Designing a nanobody against a helix-turn-helix protein

The target was a helix-turn-helix protein from Eubacteriales, possibly a single domain of a longer chain.

Target sequence: MIADEMKVDKLQTGKKIQSLMEKNGDSVQGLSQRIGLSKSAIRNYINGNNPPSLQNLGVIANIYNVSIADIVVYRREK

The binder was a nanobody (VHH) of 112 residues, numbered here sequentially and not by an antibody scheme.

Starting sequence: EVQLVESGGGLVQAGGSLRLSCVASGIQNSMLMLAWYRQPPGNERDWVATIRDSLQFQADSVKGRFTVSRDNAKNTLYLQMNSLEPEDTATYYCWDMMFQIWGQGTLVTVSS

Predicted starting complex, target first:
């Protein structure tokens, strides 16, 4: 298929998570404590190293009163 | 379907203690990812405490005064609140992070 594989843009998704944290006054430690994940995990989301699981995306979306679609960014591949 | 029902709220004097319960009903699942939030009158809902897997965290404003625990056999989450202050006055909600379900809330009023 030539066109459009839509892939999660991990870097831009991480930037969206960071922006939501800033808007809501959460540090890495703050979000880590609120959702019960390690600071490393939160940093890996922000840095684009790993996207959150679907379960953790749901938790983040609920805490910040947005939809998962407001967090996950896609890009086209070739 | 899973529902959460909070109880144990009431009027208490400053310095007192209160224990809140949150009972899950419906399809029985483990209560692995749970939190307490509170909404003071006229304000936004604030995070109080989280219990996930074997770890617990509390907001700085309640650290040392509030303890979260659970009894999996009874599908119940507890919040033990000690040394209560008027600023703790709020409606307290439990939240199941796995199912993304909120309880209806229980009111705590702390008078001076």
């Amino acid at each position: 298929m030539i066109a459009d594989e839509m892939k999660v843009d991990k870097l831009q998704t991480g930037k969206k998570i960071q922006s939501l944290m800033e808007k809501n006054g959460d540090s890495v430690q703050g979000l880590s404590q609120r959702i019960g994940l390690s600071k490393s995990a939160i940093r890996n989301y922000i840095n684009g190293n790993n996207p959150p699981s679907l379960q953790n995306l749901g938790v983040i979306a609920n805490i910040y009163n947005v939809s998962i679609a407001d967090i996950v960014v896609y890009r086209r591949e070739k | 379907e899973v529902q959460l029902v909070e109880s144990g709220g009431g009027l208490v004097q400053a310095g007192g203690s209160l224990r809140l319960s949150c009972v899950a009903s419906g399809i029985q699942n483990s209560m692995l990812m749970l939190a307490w939030y509170r909404q003071p009158p006229g304000n936004e809902r604030d995070w109080v405490a989280t219990i996930r897997d074997s770890l617990q965290f509390q907001a700085d404003s309640v650290k040392g005064r509030f303890t979260v625990s659970r009894d999996n056999a009874k599908n119940t989450l507890y919040l033990q609140m000690n040394s209560l202050e008027p600023e703790d006055t709020a409606t307290y909600y439990c939240w199941d992070m796995m199912f993304q379900i909120w309880g209806q809330g229980t009111l705590v009023t702390v008078s001076s």

The site on the target comprised the helical residues Q33, R34 and I35, a loop of G36, L37 and S38, and a second helical stretch with Q55, N56, V59, N62 and I63. All structures and changes in binding were predicted by computer, and none was measured in the lab. Each trial applied mutations to the best design so far and was compared with it.

Trial 1 made three mutations in CDR2: T50F, R52S and F57L. T50 had lain against target R34 and hydrogen-bonded to its backbone, and F57 had touched target Q33. R52 had covered target G36 and L37 while hydrogen-bonding to N56 and the backbone of I35. Predicted affinity fell, and the starting design stayed. The variant had no reliable pose, perhaps because phenylalanine cannot replace threonine's hydroxyl and serine lacks arginine's reach.

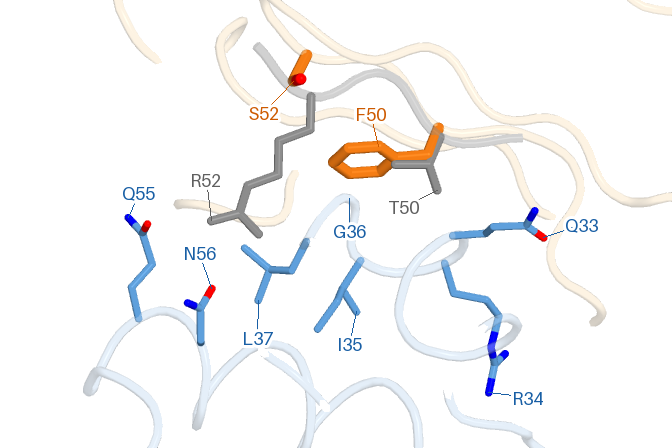
T50F and R52S near target R34, I35 and N56, overlaid on the earlier pose, with old side chains gray, new ones orange and target residues blue. Here and below, any dashes link polar atoms that lie close in one sampled model; only those that persist from model to model count as bonds in the text.

Trial 2 introduced M33L in CDR1, L55R in CDR2 and M98L in CDR3. M33 had rested on target Q55, M98 had grazed it, and L55 had no lasting contact. The modelled interaction got stronger, and all three were carried forward. R55 hydrogen-bonded to the backbone of target G36, L33 only brushed target Q55 and V59, and L98 settled against Q55. The backbones of binder residues 97 and 98 also gained hydrogen bonds to target N62, although W95 left target V59. The added polar contacts may explain the gain, but no single mutation could be credited.

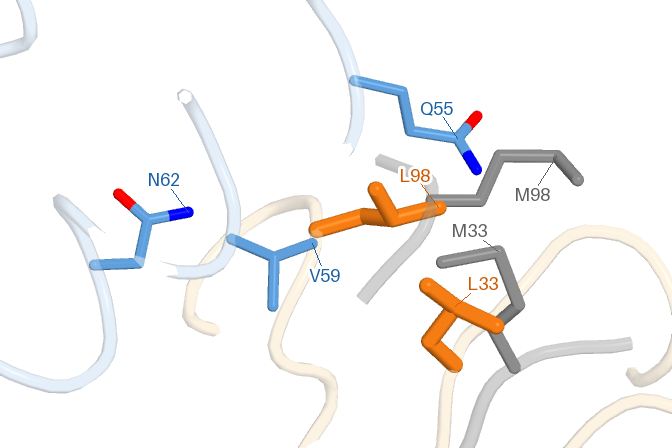
M98L and M33L with target Q55, V59 and N62.

Trial 3 changed CDR3 with M97F, L98I and Q100Y. M97 had touched target I35 and V59, L98 had touched target Q55, and all three had hydrogen-bonded with target N62. The mutations were predicted to destabilize the complex greatly and were dropped. No dependable pose emerged. Two new rings and a side chain branched near the backbone may have crowded a loop that sat close to the helix.

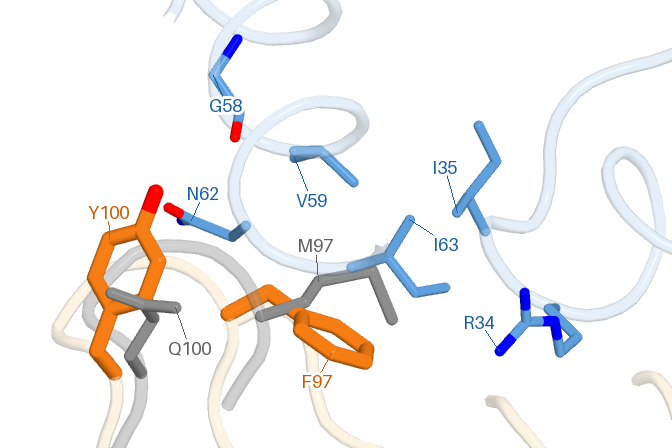
M97F and Q100Y, overlaid on the earlier pose, near target I35, V59 and N62.

Trial 4 combined R52H, R55T and F57N. R52 had bridged target I35, G36, L37 and N56, R55 had bonded to the G36 backbone, and F57 had lain over target Q33 and G36. Predicted affinity fell steeply, and the set was discarded. The binder could not be placed with confidence. Histidine and threonine can form hydrogen bonds, but were probably too short to reach the arginines' partners.

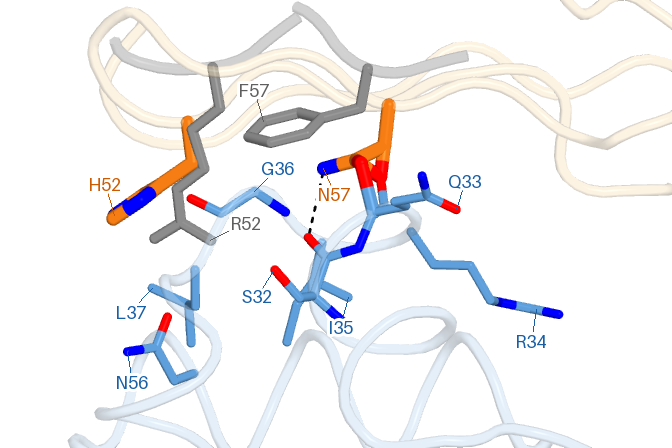
R52H and F57N with target Q33, I35, G36 and N56.

Trial 5 made one mutation, Q100N. The glutamine had leaned on target N62 and hydrogen-bonded to its backbone. This was predicted to be helpful, and N100 joined the best design so far. Asparagine kept the contact with N62 but not the hydrogen bond. The shorter amide may have fitted more comfortably, although the contacts alone did not explain the gain.

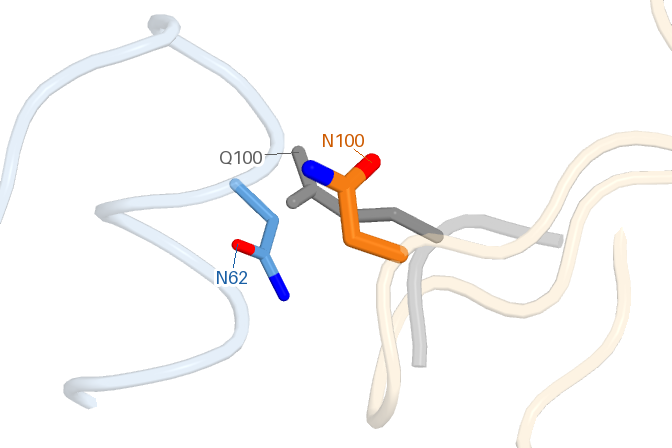
Q100N beside target N62.

Trial 6 brought in L33F, F99Y and N100Y. L33 had skimmed target Q55 and V59, F99 had skimmed target N62, and N100 had sat against N62. The modelled interaction got weaker, so none was kept. F33 made fuller contact with Q55 and V59, Y100 still met N62, and Y99 had no stable partner. More contact at position 33 did not ensure a better prediction, and the source of the loss was unclear.

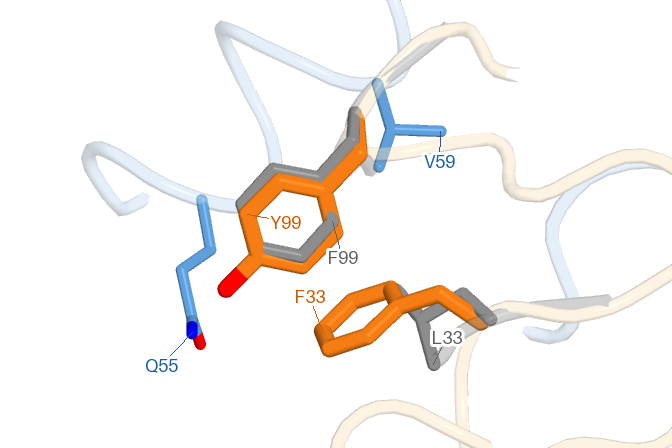
L33F and F99Y with target Q55 and V59.

Trial 7 tested L33F, L98P and F99L. L33 and F99 had made the same light contacts, while L98 had touched target Q55 and bonded through its backbone to target N62. Predicted affinity hardly moved, and the design was left unchanged. F33 met target I35 and V59, and P98 met Q55 and V59. Proline has no backbone NH, and the bond to N62 disappeared, as did the contacts of residue 99 and of M97 with I35. Gains and losses may have cancelled.

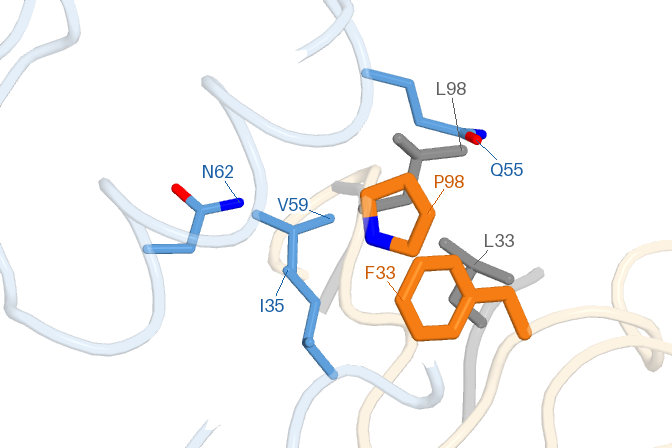
L98P and L33F with target I35, Q55, V59 and N62.

Trial 8 made M31L, at a CDR1 position with no regular target contact. The mutation was predicted to be harmless, but offered no advantage and was not adopted. Leucine likewise stayed clear of the target, which probably explained the indifference.

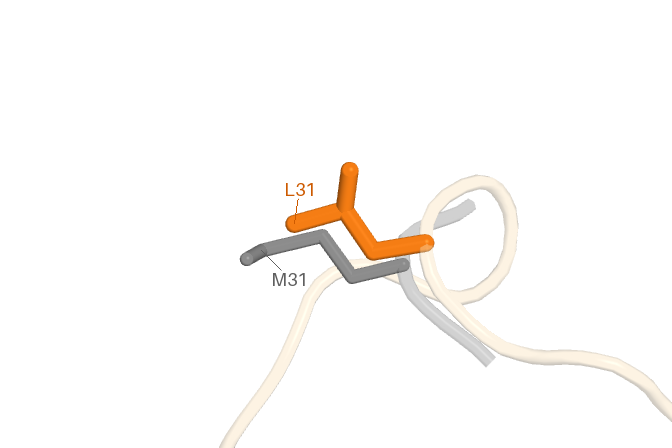
M31L, with no target residue near enough to show.

Trial 9 made F57S, removing the ring that had covered target Q33 and G36. The modelled interaction was about as strong as before, and F57 remained. Serine touched Q33 and hydrogen-bonded to its backbone, while binder R55 settled against target G36 and S38, and binder L33 against target Q55. These contacts apparently made up for the missing ring.

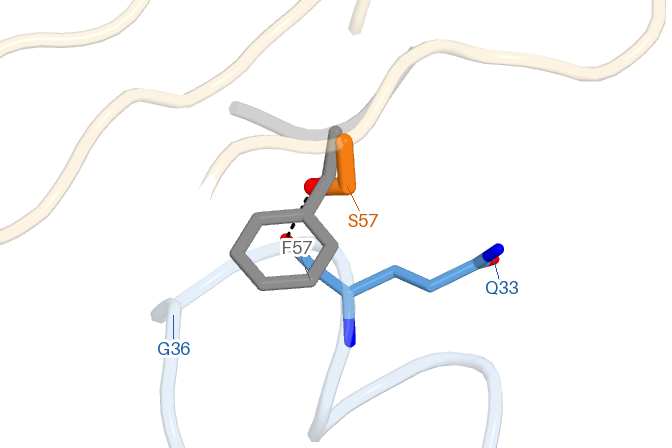
F57S with target Q33 and G36.

Trial 10 combined L33I, R55N and F57I. L33 had lightly touched target Q55 and V59, R55 had bonded to the target G36 backbone, and F57 had spanned target Q33 and G36. These mutations were predicted to be harmful and were set aside. I33 met Q55, I57 met only Q33, and M97 gained target I63, but N55 made no consistent contact. Losing two contacts with G36 was a plausible cause.

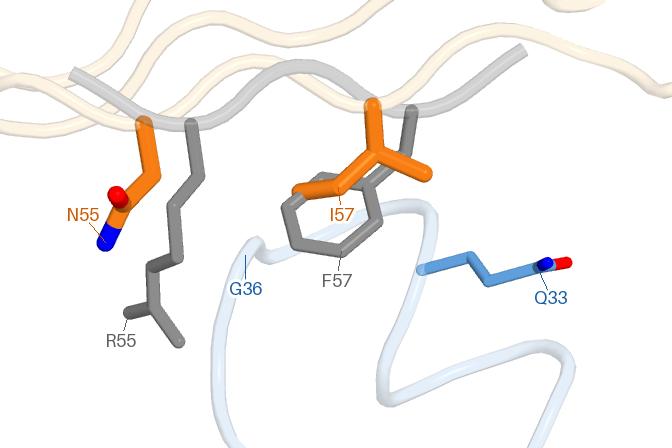
F57I and R55N with target Q33 and G36.

Trial 11 introduced R52L, F57I and L98Y. R52 had linked the target's loop to N56, F57 had rested on target Q33 and G36, and L98 had engaged target Q55 and N62. Predicted affinity fell sharply, the variant was rejected, and its pose was uncertain. Leucine's side chain cannot donate arginine's hydrogen bonds, though the other mutations may have contributed.

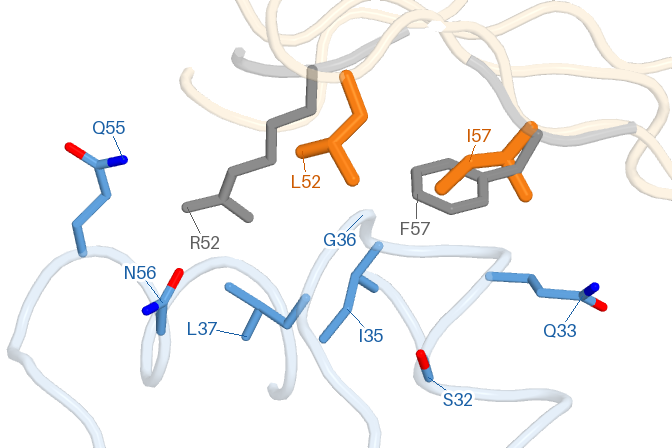
R52L and F57I, overlaid on the earlier pose, near target Q33, I35, G36 and N56.

Trial 12 applied L33Y, F57S and M97A. L33 had brushed target Q55 and V59, F57 had covered target Q33 and G36, and M97 had contacted target I35, V59 and N62. The modelled interaction got much weaker, and nothing was retained. Y33 touched Q55 and V59 and hydrogen-bonded to Q55, and S57 bonded to the Q33 backbone. A97 kept V59 and N62 but lost I35. Hydrogen bonds from binder Y37 to target R34 and from binder L98 to N62 also vanished. Since F57S alone had been neutral, suspicion fell on the other two mutations.

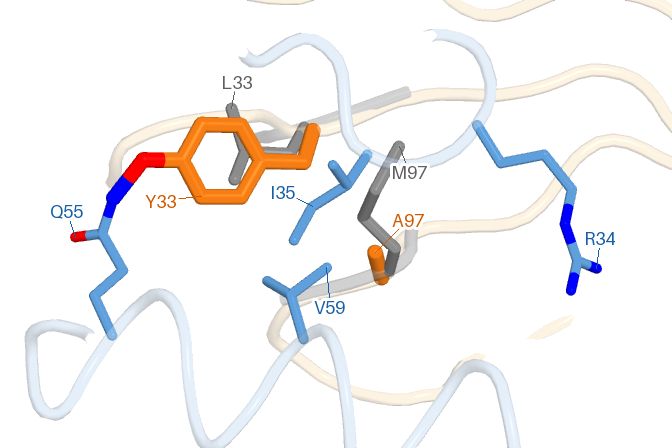
M97A and L33Y with target R34, I35, Q55 and V59.

Trial 13 made T50I, W95F and L98S. T50 had touched and hydrogen-bonded to target R34, W95 in CDR3 had lain against target N62 and I63, and L98 had met target Q55 and N62. The set was predicted to be very harmful and was abandoned. With no trustworthy pose, one could only infer a cost from removing a hydroxyl and shrinking two hydrophobic side chains.

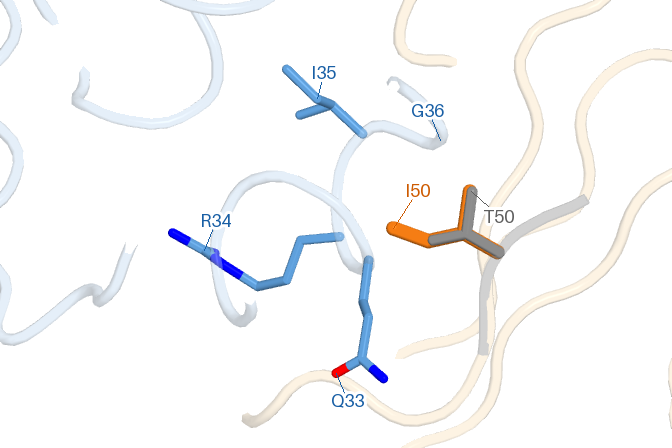
T50I, overlaid on the earlier pose, near target Q33, R34, I35 and G36.

Trial 14 tested F57S, M97L and F99K. F57 had touched target Q33 and G36, M97 had contacted target I35, V59 and N62, and F99 had just reached N62. Predicted affinity rose, and all three entered the best design so far. S57 again bonded to the Q33 backbone, L97 kept only its backbone bond to N62, and K99 had no steady partner. Binder L33 and L98 both closed onto V59, although L98 lost its bond to N62. That repacking may have helped, as may replacing a little-used hydrophobic ring with lysine, but neither M97L nor F99K was tested alone.

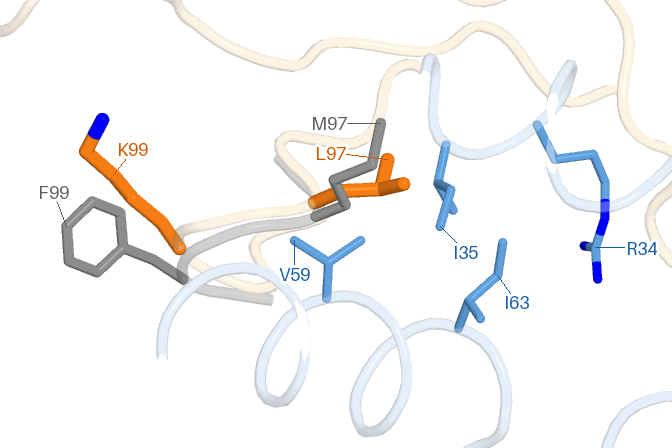
M97L and F99K with target R34, I35, V59 and I63.

Trial 15 combined L32D, L33Y and S54D. Only L33 had been in regular contact, with target V59. The mutations were predicted to destabilize the complex and were not kept. Y33 touched target I35 and V59 and hydrogen-bonded to the I35 backbone, while neither aspartate engaged the target. The contacts did not account for the decline.

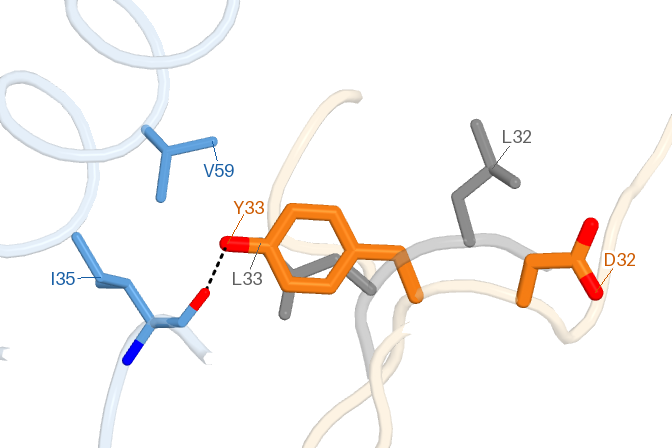
L33Y and L32D with target I35 and V59.

Trial 16 made L97A alone. The leucine's only steady contact had been its backbone hydrogen bond to target N62. Predicted affinity fell a long way, and L97 stayed. Alanine preserved the bond and even touched target V59, so the contacts gave no explanation. A larger side chain may have been needed to fill space or support CDR3, which would also fit the result with M97A in trial 12.

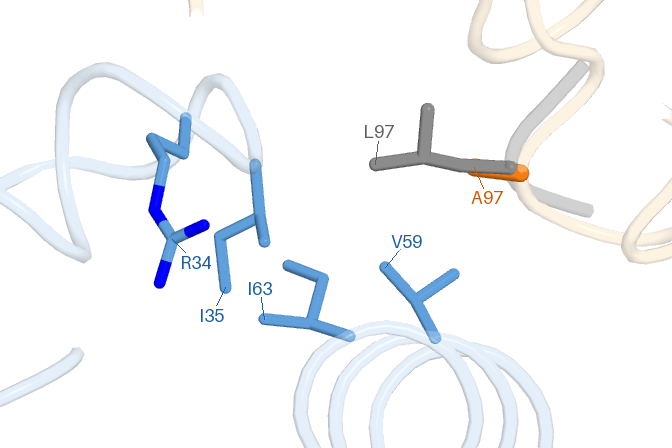
L97A with target R34, I35, V59 and I63.

Trial 17 introduced R52Q, R55Y and N100I. R52 had held its contacts with target I35, G36, L37 and N56, R55 had by then come to rest on target S38, and N100 had touched target N62. The modelled interaction got far weaker, and the mutations were discarded. The pose was again unresolved. Glutamine, though polar, lacks the length and charged guanidinium group of arginine, which may have mattered at position 52.

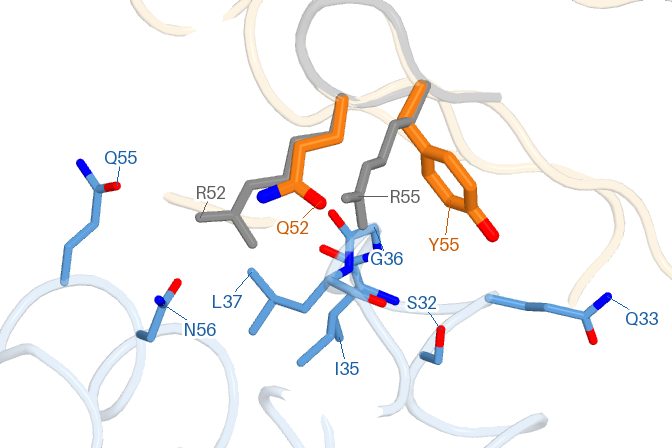
R52Q and R55Y, overlaid on the earlier pose, near target I35, G36, L37 and N56.

Trial 18 made Q28G in CDR1, where glutamine had no persistent target contact. Predicted affinity was essentially unchanged, and Q28 was retained. Glycine made no contact either, so the position probably lay too far from the interface to matter much.

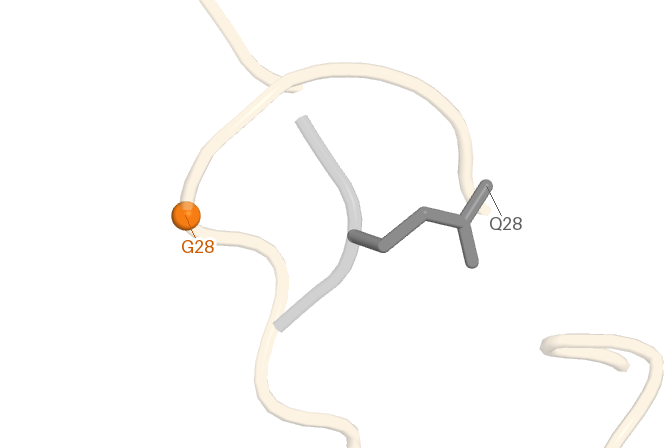
Q28G, with the old binder overlaid on the new pose and no target residue near enough to show.

Trial 19 applied L33K, S57R and W95S. L33 had rested on target V59, S57 had bonded to the target Q33 backbone, and W95 had covered target N62 and I63. This was predicted to destabilize the complex severely, and the variant was dropped. No convincing pose was found. Placing a charge beside valine and removing a broad ring from the helix were both plausible causes.

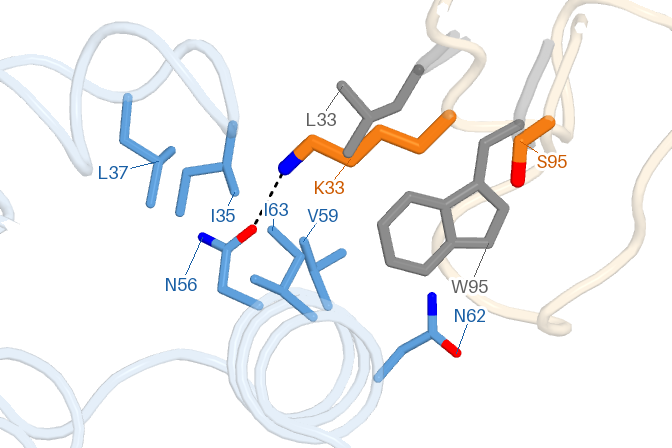
L33K and W95S with target V59, N62 and I63.

The best design overall came from trial 14 and carried M33L, L55R, F57S, M97L, M98L, F99K and Q100N. Its predicted affinity was far above that of the start, although its modelled interface was only moderately confident.

Final sequence: EVQLVESGGGLVQAGGSLRLSCVASGIQNSMLLLAWYRQPPGNERDWVATIRDSRQSQADSVKGRFTVSRDNAKNTLYLQMNSLEPEDTATYYCWDLLKNIWGQGTLVTVSS

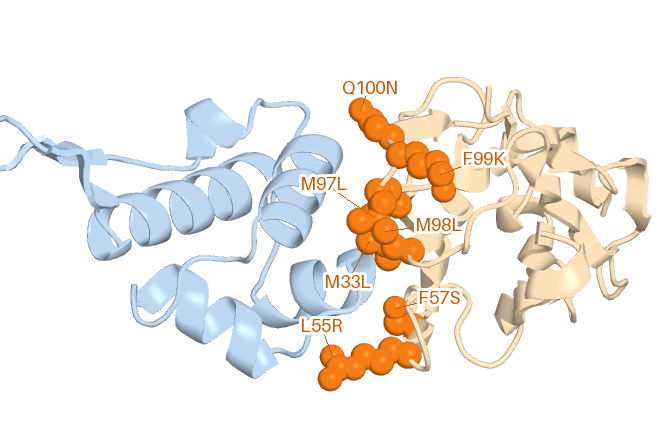
The final complex, with the target pale blue, the binder pale orange and side chains that differ from the start as orange spheres.

Along target residues 33 to 38, the predictions favored binder side chains that could hydrogen-bond to the backbone: T50 to R34, R52 to I35 and the small S57 to Q33, though phenylalanine did about as well at 57. The long R52 also reached target N56, and R55 lay against target S38. In the binder's framework, W47 covered target Q33 and R34, and Y37 bonded to R34.

Around target Q55, V59, N62 and I63, the predictions favored leucines at binder positions 33, 97 and 98, the broad ring of W95, and a short amide at 100. Only the preferences for asparagine over glutamine at 100 and leucine over alanine at 97 were shown by single mutations.

The clearest thing to avoid was alanine at 97. Every variant that replaced T50, R52 or W95 also lost its predicted pose, though always alongside other mutations, and no variant with an aromatic residue at 33 or 100 improved the prediction. The mutations at 28 and 31, away from the target, made little predicted difference.